Scientist: The target is a HIT domain-containing protein from an uncultured Shewanella species: MAFELDKQLEKETVKIISLPLCDVLLSKEDIGPWLILVPRVENKTEIFQLTLEDQRQLLQESSLISEMLKIEFNADKMNVAAIGNVVPQLHVHHVARFYNDAIWPKPIWGNTSGQQMSENKLNRVIEQISTYLNASSSITGL

The starting binder is an antibody Fv: VH: EVQLVESGGGLVQPGGSLRLSCAASGFTLVSFGAHWVRQAPGKGLEWVASINLYNDVTYYADSVKGRFTISADTSKNTAYLQMNSLRAEDTAVYYCARRAPLGLTYWGQGTLVTVSS VL: DIQMTQSPSSLSASVGDRVTITCRASQRRYRNDYVAWYQQKPGKAPKLLIYSTTILQSGVPSRFSGSRSGTDFTLTISSLQPEDFATYYCQQLYGSASWTFGQGTKVEIK

The predicted pose of the binder on its target:
């Protein structure tokens, strides 16, 4: 098996589900929710290194995650970014933003307190996201 | 078993106030949405207010905006609806409901609010 | 502003009939419009039947089904049973700002 998730990402997140291309990870930080998509493709650091087919698939899966966060969490805005300055493995952040969140209007990267979700809140967020993604995959054709 | 129990309904004069409560039991949590839906006698369902329990952001139907306030105490798994400046057209059975997947999965039995002189 | 226009407002049917109820959204907001269907019997709270347009809630009989064509959403009861005489509501889920119900369809015994 050639693909292996970066250890720091694994440590800082909980895996929710595997989509056809990406693993869907949830950050334990209490901002967002903050989801991270990791294409399961060996030795990729940048989106342009993916095949055109995989780039299209990534966009579809990113759109599904962004739609979910708008619908299920009523996000005012989605922030979507590939950063990678600490963890080079290709991963794409999807952060639900609210006009009243503590960091608005700044991006969260470099500005979070590091506050973790309580175990109860984390479990609730996992359950809600898992339920949506399992239900919508049959609707969206993914 | 999941249960939602509304309380606080009753008879009140126009211009009066009531506070409704919705206590949830039998589960830890299944979603971050808490909702109030009302039904006037012989009429259909009308959404009233919602609170996002993840961040306490609130939403209101235009018919109640400025008069009603939804709130929650997540430590007690309880949502509240403060109803001020009540009008005769606010007469209804008030249900609380919780969303689990993409619909209102859990409903209380309702509490009747009657606004009459 | 999304409105859900439900039709018919009432219908009469016999046990065993196929029943179709339609809900039309005034506009399409997302790639997939998400609709839920509820059943309500007199003096009782509504009961969720269908969510995500087509998915049966746990414990709901398979005679209930949901479908979509554009902005038209349909609840179908393939073979009406005595316990299905009730009022049915659709609801479009579009964030917390546009949670509207259809006006209801009463299904009565013929």
């Amino acid at each position: 098996m050639a693909f292996e998730l970066d250890k720091q990402l694994e440590k800082e997140t909980v895996k929710i589900i595997s989509l056809p291309l990406c693993d869907v990870l949830l950050s334990k930080e209490d901002i967002g929710p903050w989801l991270i998509l990791v294409p399961r493709v060996e030795n990729k650091t940048e989106i342009f290194q993916l095949t055109l087919e995989d780039q299209r698939q990534l966009l579809q899966e990113s759109s599904l995650i962004s739609e979910m966060l708008k619908i299920e969490f009523n996000a005012d805005k989605m922030n979507v970014a590939a950063i990678g300055n600490v963890v080079p493995q290709l991963h794409v952040h999807h952060v639900a933003r609210f006009y009243n969140d503590a960091i608005w209007p700044k991006p969260i990267w470099g500005n979070t307190s590091g506050q973790q979700m309580s175990e109860n809140k984390l479990n609730r967020v996992i359950e809600q996201i898992s339920t949506y993604l399992n239900a919508s995959s049959s609707i969206t054709g993914l | 078993e999941v249960q939602l129990v509304e309380s606080g309904g009753g008879l009140v004069q126009p211009g009066g106030s009531l506070r409704l409560s919705c206590a949830a039991s039998g589960f830890t949590l299944v979603s971050f949405g808490a909702h109030w839906v009302r039904q006037a006698p012989g009429k259909g369902l009308e959404w009233v207010a919602s609170i996002n329990l993840y961040n306490d952001v609130t939403y209101y139907a235009d018919s109640v905006k400025g008069r009603f306030t939804i709130s929650a105490d997540t430590s007690k798994n309880t949502a509240y609806l403060q109803m001020n400046s009540l009008r005769a057209e606010d007469t209804a059975v008030y249900y609380c409901a919780r969303r689990a997947p993409l619909g209102l999965t859990y409903w209380g039995q309702g509490t009747l609010v009657t606004v009459s002189s | 502003d999304i409105q859900m226009t439900q039709s018919p407002s009432s219908l009469s049917a016999s046990v065993g009939d196929r029943v179709t109820i339609t809900c039309r959204a005034s506009q399409r907001r997302y790639r997939n419009d998400y609709v839920a269907w509820y059943q309500q019997k007199p003096g009782k709270a509504p009961k969720l039947l269908i969510y995500s347009t087509t998915i049966l809630q746990s414990g709901v009989p398979s005679r209930f089904s949901g479908s979509r064509s554009g902005t038209d959403f349909t609840l179908t009861i393939s073979s009406l049973q005595p316990e299905d005489f009730a009022t049915y509501y659709c609801q479009q889920l579009y964030g917390s700002a546009s949670w509207t119900f259809g006006q209801g369809t009463k299904v009565e015994i013929k």

Where do they meet?

Colleague: The modelled site joins two target helices, around Ile71 and from Lys121 to Tyr132, with neighbouring loops. H: and L: mark the binder's heavy and light chains, target residues have no prefix, and numbering is sequential along each chain. All structures and binding changes here are computed, not measured.

Scientist: Say we put H:Tyr54Asp into the binder. Gain, loss, or no real change?

Colleague: A predicted loss. This CDR-H2 tyrosine nestles among Gly32, Pro33, Phe73, Lys121 and Val125, and hydrogen-bonds to the Gly32 backbone. The variant cannot be placed reliably, but a short, charged side chain probably suits that largely nonpolar pocket poorly. The parent sequence, meaning the best design so far, stays unchanged.

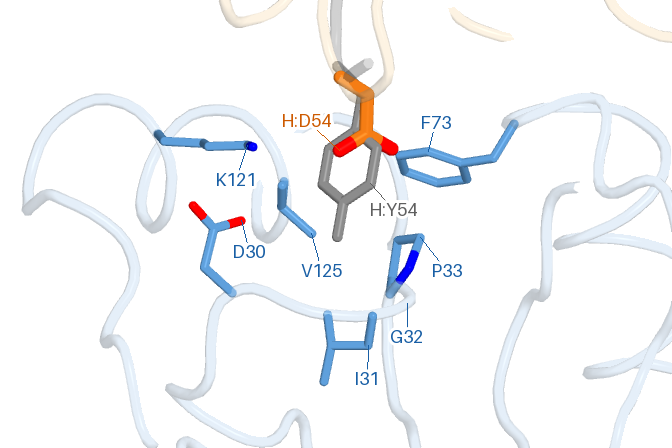
H:Tyr54Asp is overlaid on the earlier pose near Gly32, Pro33 and Phe73, with the old side chain gray, the new one orange and target residues blue. The close-ups each come from a single predicted structure, whose polar contacts are dashed; a bond that most other predictions lack is treated as absent in the text.

Scientist: Choose one label for H:Leu29Phe: beneficial, detrimental, or neutral.

Colleague: Strongly beneficial, as predicted. In CDR-H1, leucine only grazes Arg124 and Glu127. Phenylalanine rests against Thr131, and H:Phe32 gains packing with Gln128, so the larger ring may seat the loop better along the helix. This variant becomes the parent sequence.

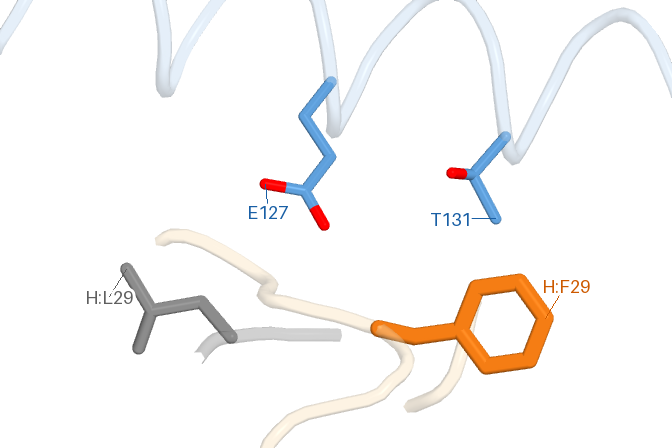
H:Leu29Phe appears beside Glu127 and Thr131, with the old binder overlaid on the new pose.

Scientist: What happens to binding with H:Phe32Leu and H:Leu102Asp together?

Colleague: It is expected to fall sharply, so neither is kept. H:Phe32 lies against Phe73, Arg124, Val125 and Gln128, while H:Leu102 in CDR-H3 meets Tyr132. No dependable pose emerges for the variant. Shrinking one hydrophobic contact and charging another could both hurt, but their effects cannot be separated here.

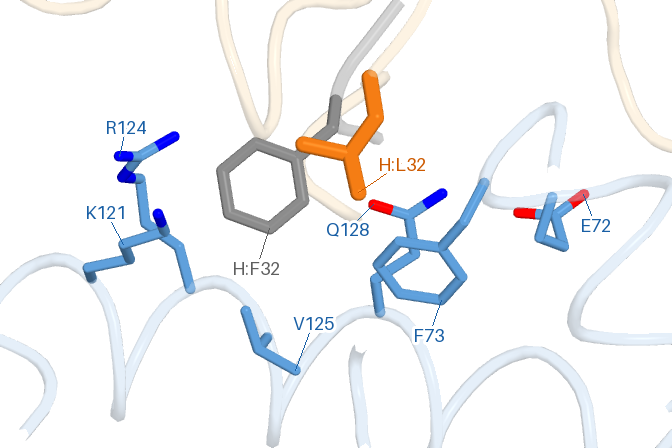
H:Phe32Leu is shown with Phe73, Arg124, Val125 and Gln128.

Scientist: Is binding lower or higher after L:Tyr34Asp?

Colleague: Lower in the prediction, so tyrosine stays. From CDR-L1 it hydrogen-bonds to Glu67 and Tyr132 and leans on Ile71. Aspartate holds no lasting contact, perhaps because it is too short and shares Glu67's charge. Elsewhere, L:Trp99 reaches Asn74, but H:Phe29 leaves Thr131.

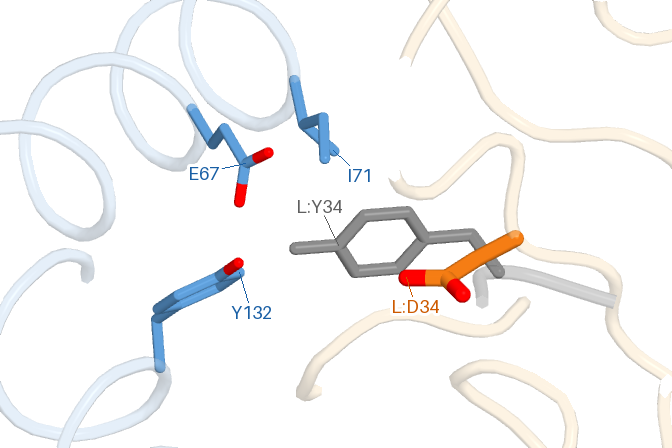
L:Tyr34Asp is shown with Glu67, Ile71 and Tyr132.

Scientist: Does H:Val57Asn lose or gain affinity relative to the parent sequence?

Colleague: It gains predicted affinity and is carried forward. Valine in CDR-H2 merely brushes Asn100, on a target loop, whereas asparagine hydrogen-bonds to it. An amide can both donate and accept hydrogen bonds, which plausibly makes it a better partner for another amide.

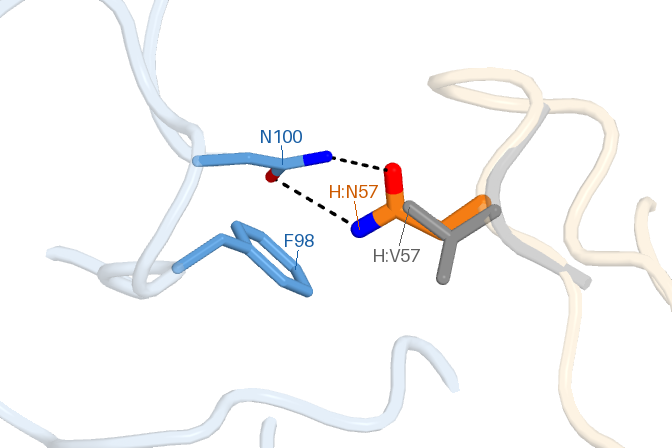
H:Val57Asn is shown with Phe98 and Asn100.

Scientist: Would H:Gly33Pro with H:Asn52Gln strengthen the grip?

Colleague: Yes, modelled binding strengthens, and both join the parent sequence. H:Asn52 hydrogen-bonds to the Phe73 backbone. The longer glutamine bonds to the Glu72 backbone and to Asn74 while lying against Phe73. Proline lightly touches Glu72 and Gln128, where glycine had no stable contact, and may stiffen CDR-H1.

That loop's contacts also shift. H:Ser31 engages Arg124 and Glu127, H:Phe32 trades Phe73 and Arg124 for Thr131, and H:Phe29 loses packing with Glu127. Neither swap can take the credit alone.

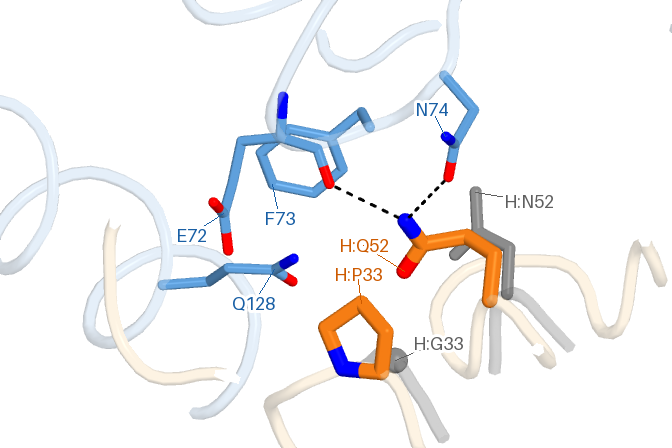
H:Asn52Gln and H:Gly33Pro are shown with Glu72, Phe73, Asn74 and Gln128.

Scientist: Say we introduce H:Asn57Leu. Gain, loss, or no real change?

Colleague: A large predicted loss, so asparagine remains. Leucine settles against Phe98 but cannot make the hydrogen bond to Asn100, and H:Arg99 loses its bond to the Ile71 backbone. Since asparagine also outperforms valine, polar pairing seems more valuable here than hydrophobic contact.

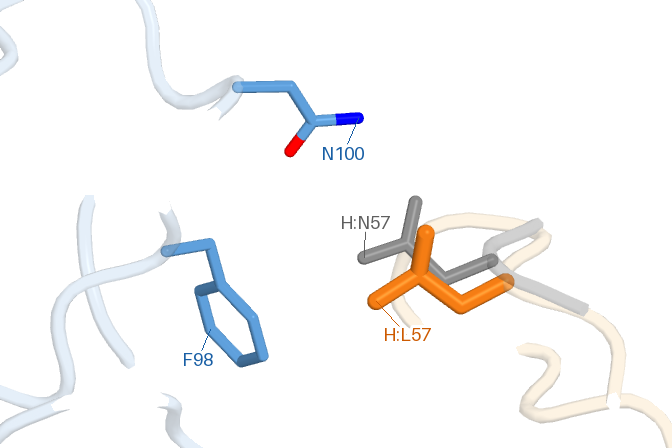
H:Asn57Leu is shown with Phe98 and Asn100.

Scientist: Which label fits H:Gln52Thr, H:Asn57Leu and L:Tyr30Gly combined: beneficial, detrimental, or neutral?

Colleague: Strongly detrimental in the prediction, and none is kept. Threonine touches Asn74 but lacks glutamine's hydrogen bonds, leucine again exchanges Asn100 for Phe98, and glycine gives up tyrosine's faint contacts with Glu67 and Lys70. H:Arg99 gains packing with Ile71, and H:Pro101 moves from Thr131 to Ala135. The leucine swap is very costly by itself, so this says little about the other two.

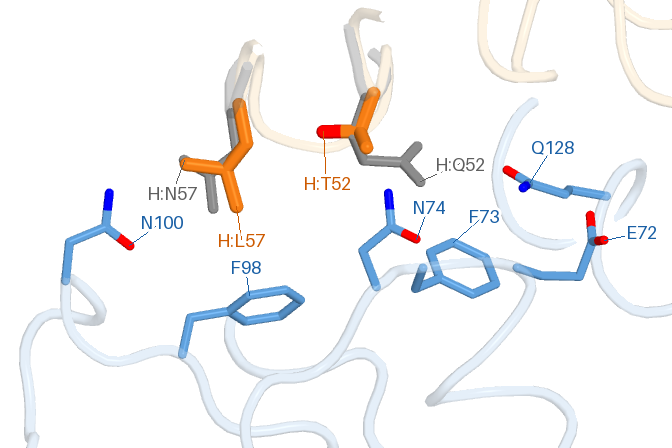
H:Gln52Thr and H:Asn57Leu are shown with Glu72, Asn74, Phe98 and Asn100.

Scientist: What happens to binding in the H:Ala100Ser variant?

Colleague: It is expected to stay put. Alanine in CDR-H3 has no persistent target contact, and serine only skims Thr131. H:Arg99 adds a hydrogen bond to the Glu72 backbone without evident benefit, so the parent sequence stands.

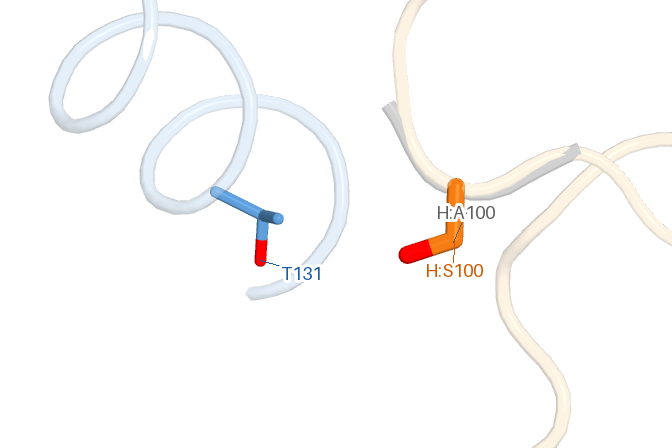
H:Ala100Ser is shown with Thr131.

Scientist: Is binding lower or higher after H:Val30Gly, H:Ala34Met and H:Ala100Ser together?

Colleague: Higher, as modelled, and all three are carried forward. Glycine grazes Arg124 as valine did, neither residue at H:34 holds a target contact, and serine again skims Thr131, so their own contacts don't explain the gain.

Elsewhere, H:Thr28 now meets Arg124 and hydrogen-bonds to Glu127, and H:Arg99 bonds to the Glu72 backbone. H:Phe32 loses packing with Gln128, as does H:Pro101 with Thr131. The loops may be settling differently. Serine alone was neutral, which suggests the other swaps contribute, though neither is isolated.

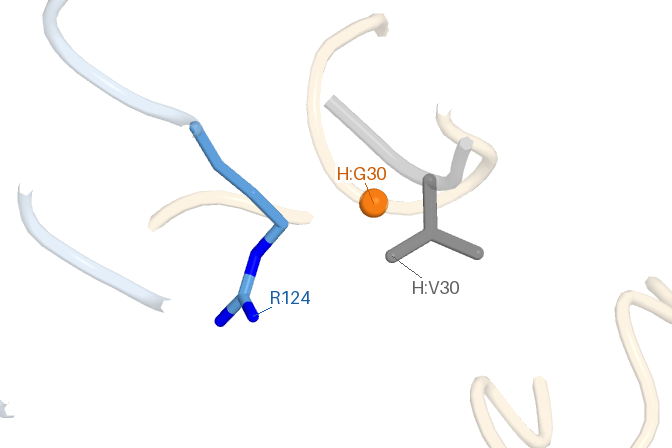
H:Val30Gly is shown with Arg124.

Scientist: Does the variant with H:Phe32Ile and L:Tyr51Trp lose or gain affinity?

Colleague: It loses predicted affinity and is set aside. Phenylalanine lies across Glu127 and Thr131, while isoleucine scarcely reaches Gln128. H:Ser31 loses its bond to Glu127, and H:Arg99 loses its packing and backbone bond with Glu72. In the light-chain framework, tryptophan turns a faint touch on Ala135 into packing with Ala135 and Ile139. Losing the phenylalanine ring may outweigh that, but tryptophan's own effect is unknown.

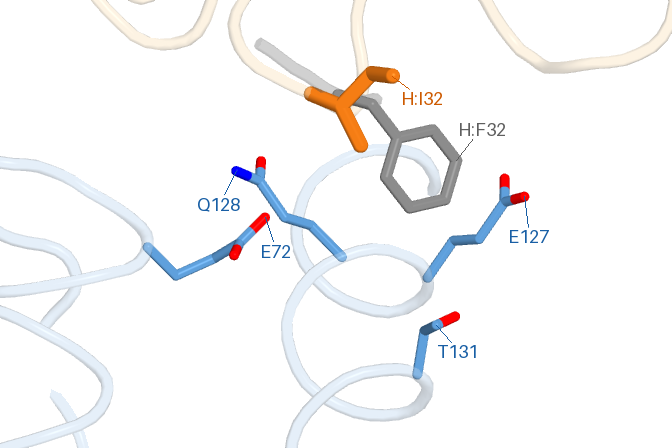
H:Phe32Ile is shown with Glu72, Glu127, Gln128 and Thr131.

Scientist: Would H:Leu102Met strengthen the grip?

Colleague: No, computed binding stays roughly where it was, and leucine is retained. Methionine keeps the Tyr132 contact and extends to Ser136 and Ile139, while H:Pro101 regains Thr131. The cost of ordering a more flexible side chain may cancel the extra contact.

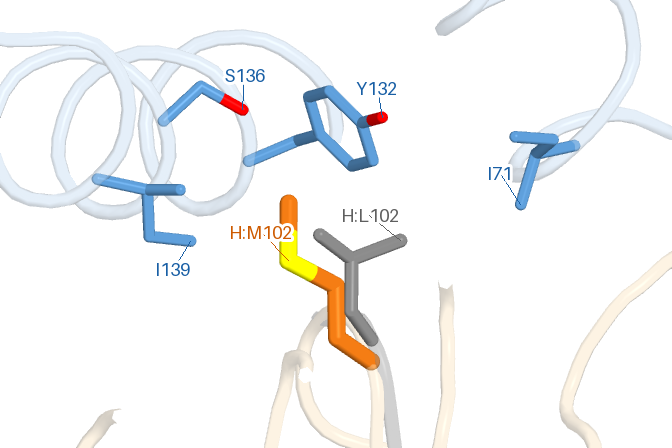
H:Leu102Met is shown with Tyr132, Ser136 and Ile139.

Scientist: Say we combine H:Tyr54Val and L:Tyr34Leu. Gain, loss, or no real change?

Colleague: A predicted loss, so both tyrosines stay. Valine contacts Phe73, Arg124 and Val125 but no longer reaches Gly32 or Pro33. Leucine keeps Ile71 but gives up the packing and hydrogen bond with Glu67. The backbones of H:Gly30 and H:Leu53 gain bonds to Arg124, while H:Thr28 leaves it and H:Gln52 loses its bond to Asn74. Each swap removes a ring and its hydroxyl, so either could be responsible.

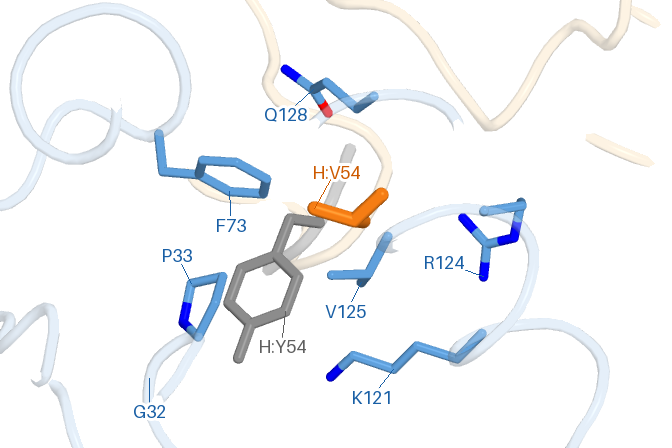
H:Tyr54Val is shown with Gly32, Pro33, Phe73, Arg124 and Val125.

Scientist: Choose a label for H:Phe32Leu alone: beneficial, detrimental, or neutral.

Colleague: Detrimental, by prediction, so phenylalanine remains. Leucine rests on Gln128 instead of Glu127 and Thr131. H:Thr28 and H:Ser31 lose their bonds to Glu127, and H:Thr28 leaves Arg124, although L:Tyr34 gains a bond to Tyr132. Together with the isoleucine variant, this suggests that the flat ring helps position its neighbours as well as supplying hydrophobic surface.

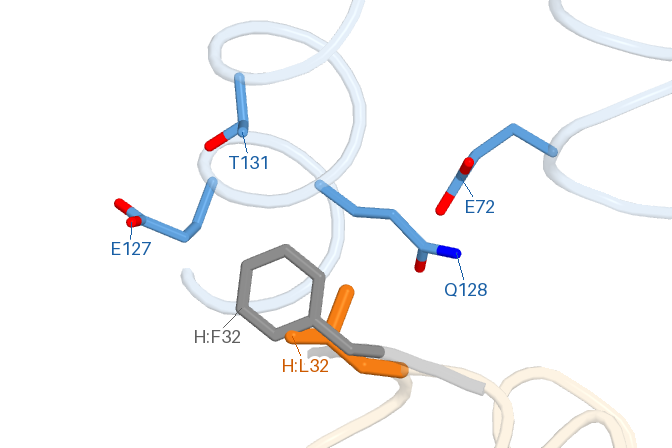
H:Phe32Leu is shown with Glu127, Gln128 and Thr131.

Scientist: What happens to binding with H:Tyr54Thr and H:Leu102Gln?

Colleague: It is expected to drop steeply, and neither is adopted. Threonine retains Phe73, Val125 and the backbone bond to Lys121, but loses Gly32 and Pro33. Glutamine stays against Tyr132 and adds hydrogen bonds to it and Ser136. H:Thr28 again leaves Arg124, and H:Gln52 loses its Asn74 bond. An underfilled pocket or the cost of stripping water from glutamine could contribute.

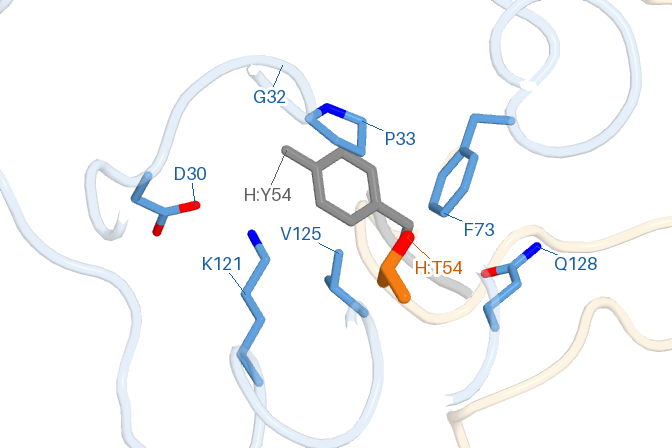
H:Tyr54Thr is shown with Gly32, Pro33, Phe73, Lys121 and Val125.

Scientist: Which design comes out best overall?

Colleague: The one carrying H:Leu29Phe, H:Val30Gly, H:Gly33Pro, H:Ala34Met, H:Asn52Gln, H:Val57Asn and H:Ala100Ser, with the light chain unchanged. Its interface is confidently modelled, and its predicted binding is far better than the starting design's.

Its sequence is: VH: EVQLVESGGGLVQPGGSLRLSCAASGFTFGSFPMHWVRQAPGKGLEWVASIQLYNDNTYYADSVKGRFTISADTSKNTAYLQMNSLRAEDTAVYYCARRSPLGLTYWGQGTLVTVSS VL: DIQMTQSPSSLSASVGDRVTITCRASQRRYRNDYVAWYQQKPGKAPKLLIYSTTILQSGVPSRFSGSRSGTDFTLTISSLQPEDFATYYCQQLYGSASWTFGQGTKVEIK

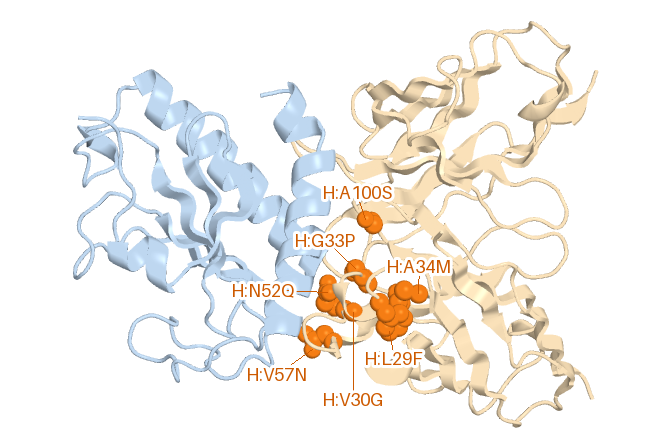
The whole final complex shows the target in pale blue, the binder in pale orange and side chains that differ from the start as orange spheres.

Scientist: So what does this target want from a binder?

Colleague: The predictions favor aromatic side chains at several points: H:Tyr54 reaching Gly32 and Pro33, H:Phe32 against Glu127 and Thr131, and L:Tyr34 spanning Glu67 and Ile71. They also favor H:Phe29, although it is not among the final design's main contacts.

Around these they favor polar partners, most clearly H:Asn57 for Asn100. H:Gln52 bonds to Glu72, Asn74 and Gln128, though its benefit appears only alongside H:Pro33. H:Thr28 and H:Ser31 bond to Glu127, and H:Arg99 forms a salt bridge with Glu72, but no swap tests those three. Against Tyr132, leucine and methionine serve about equally at H:102.

They disfavor aspartate at H:54 or L:34 and aliphatic side chains at H:32 or H:57. Valine or threonine at H:54 and polar residues at H:102 also look risky, though that evidence comes only from combined swaps. Added contacts alone do not guarantee better predicted binding.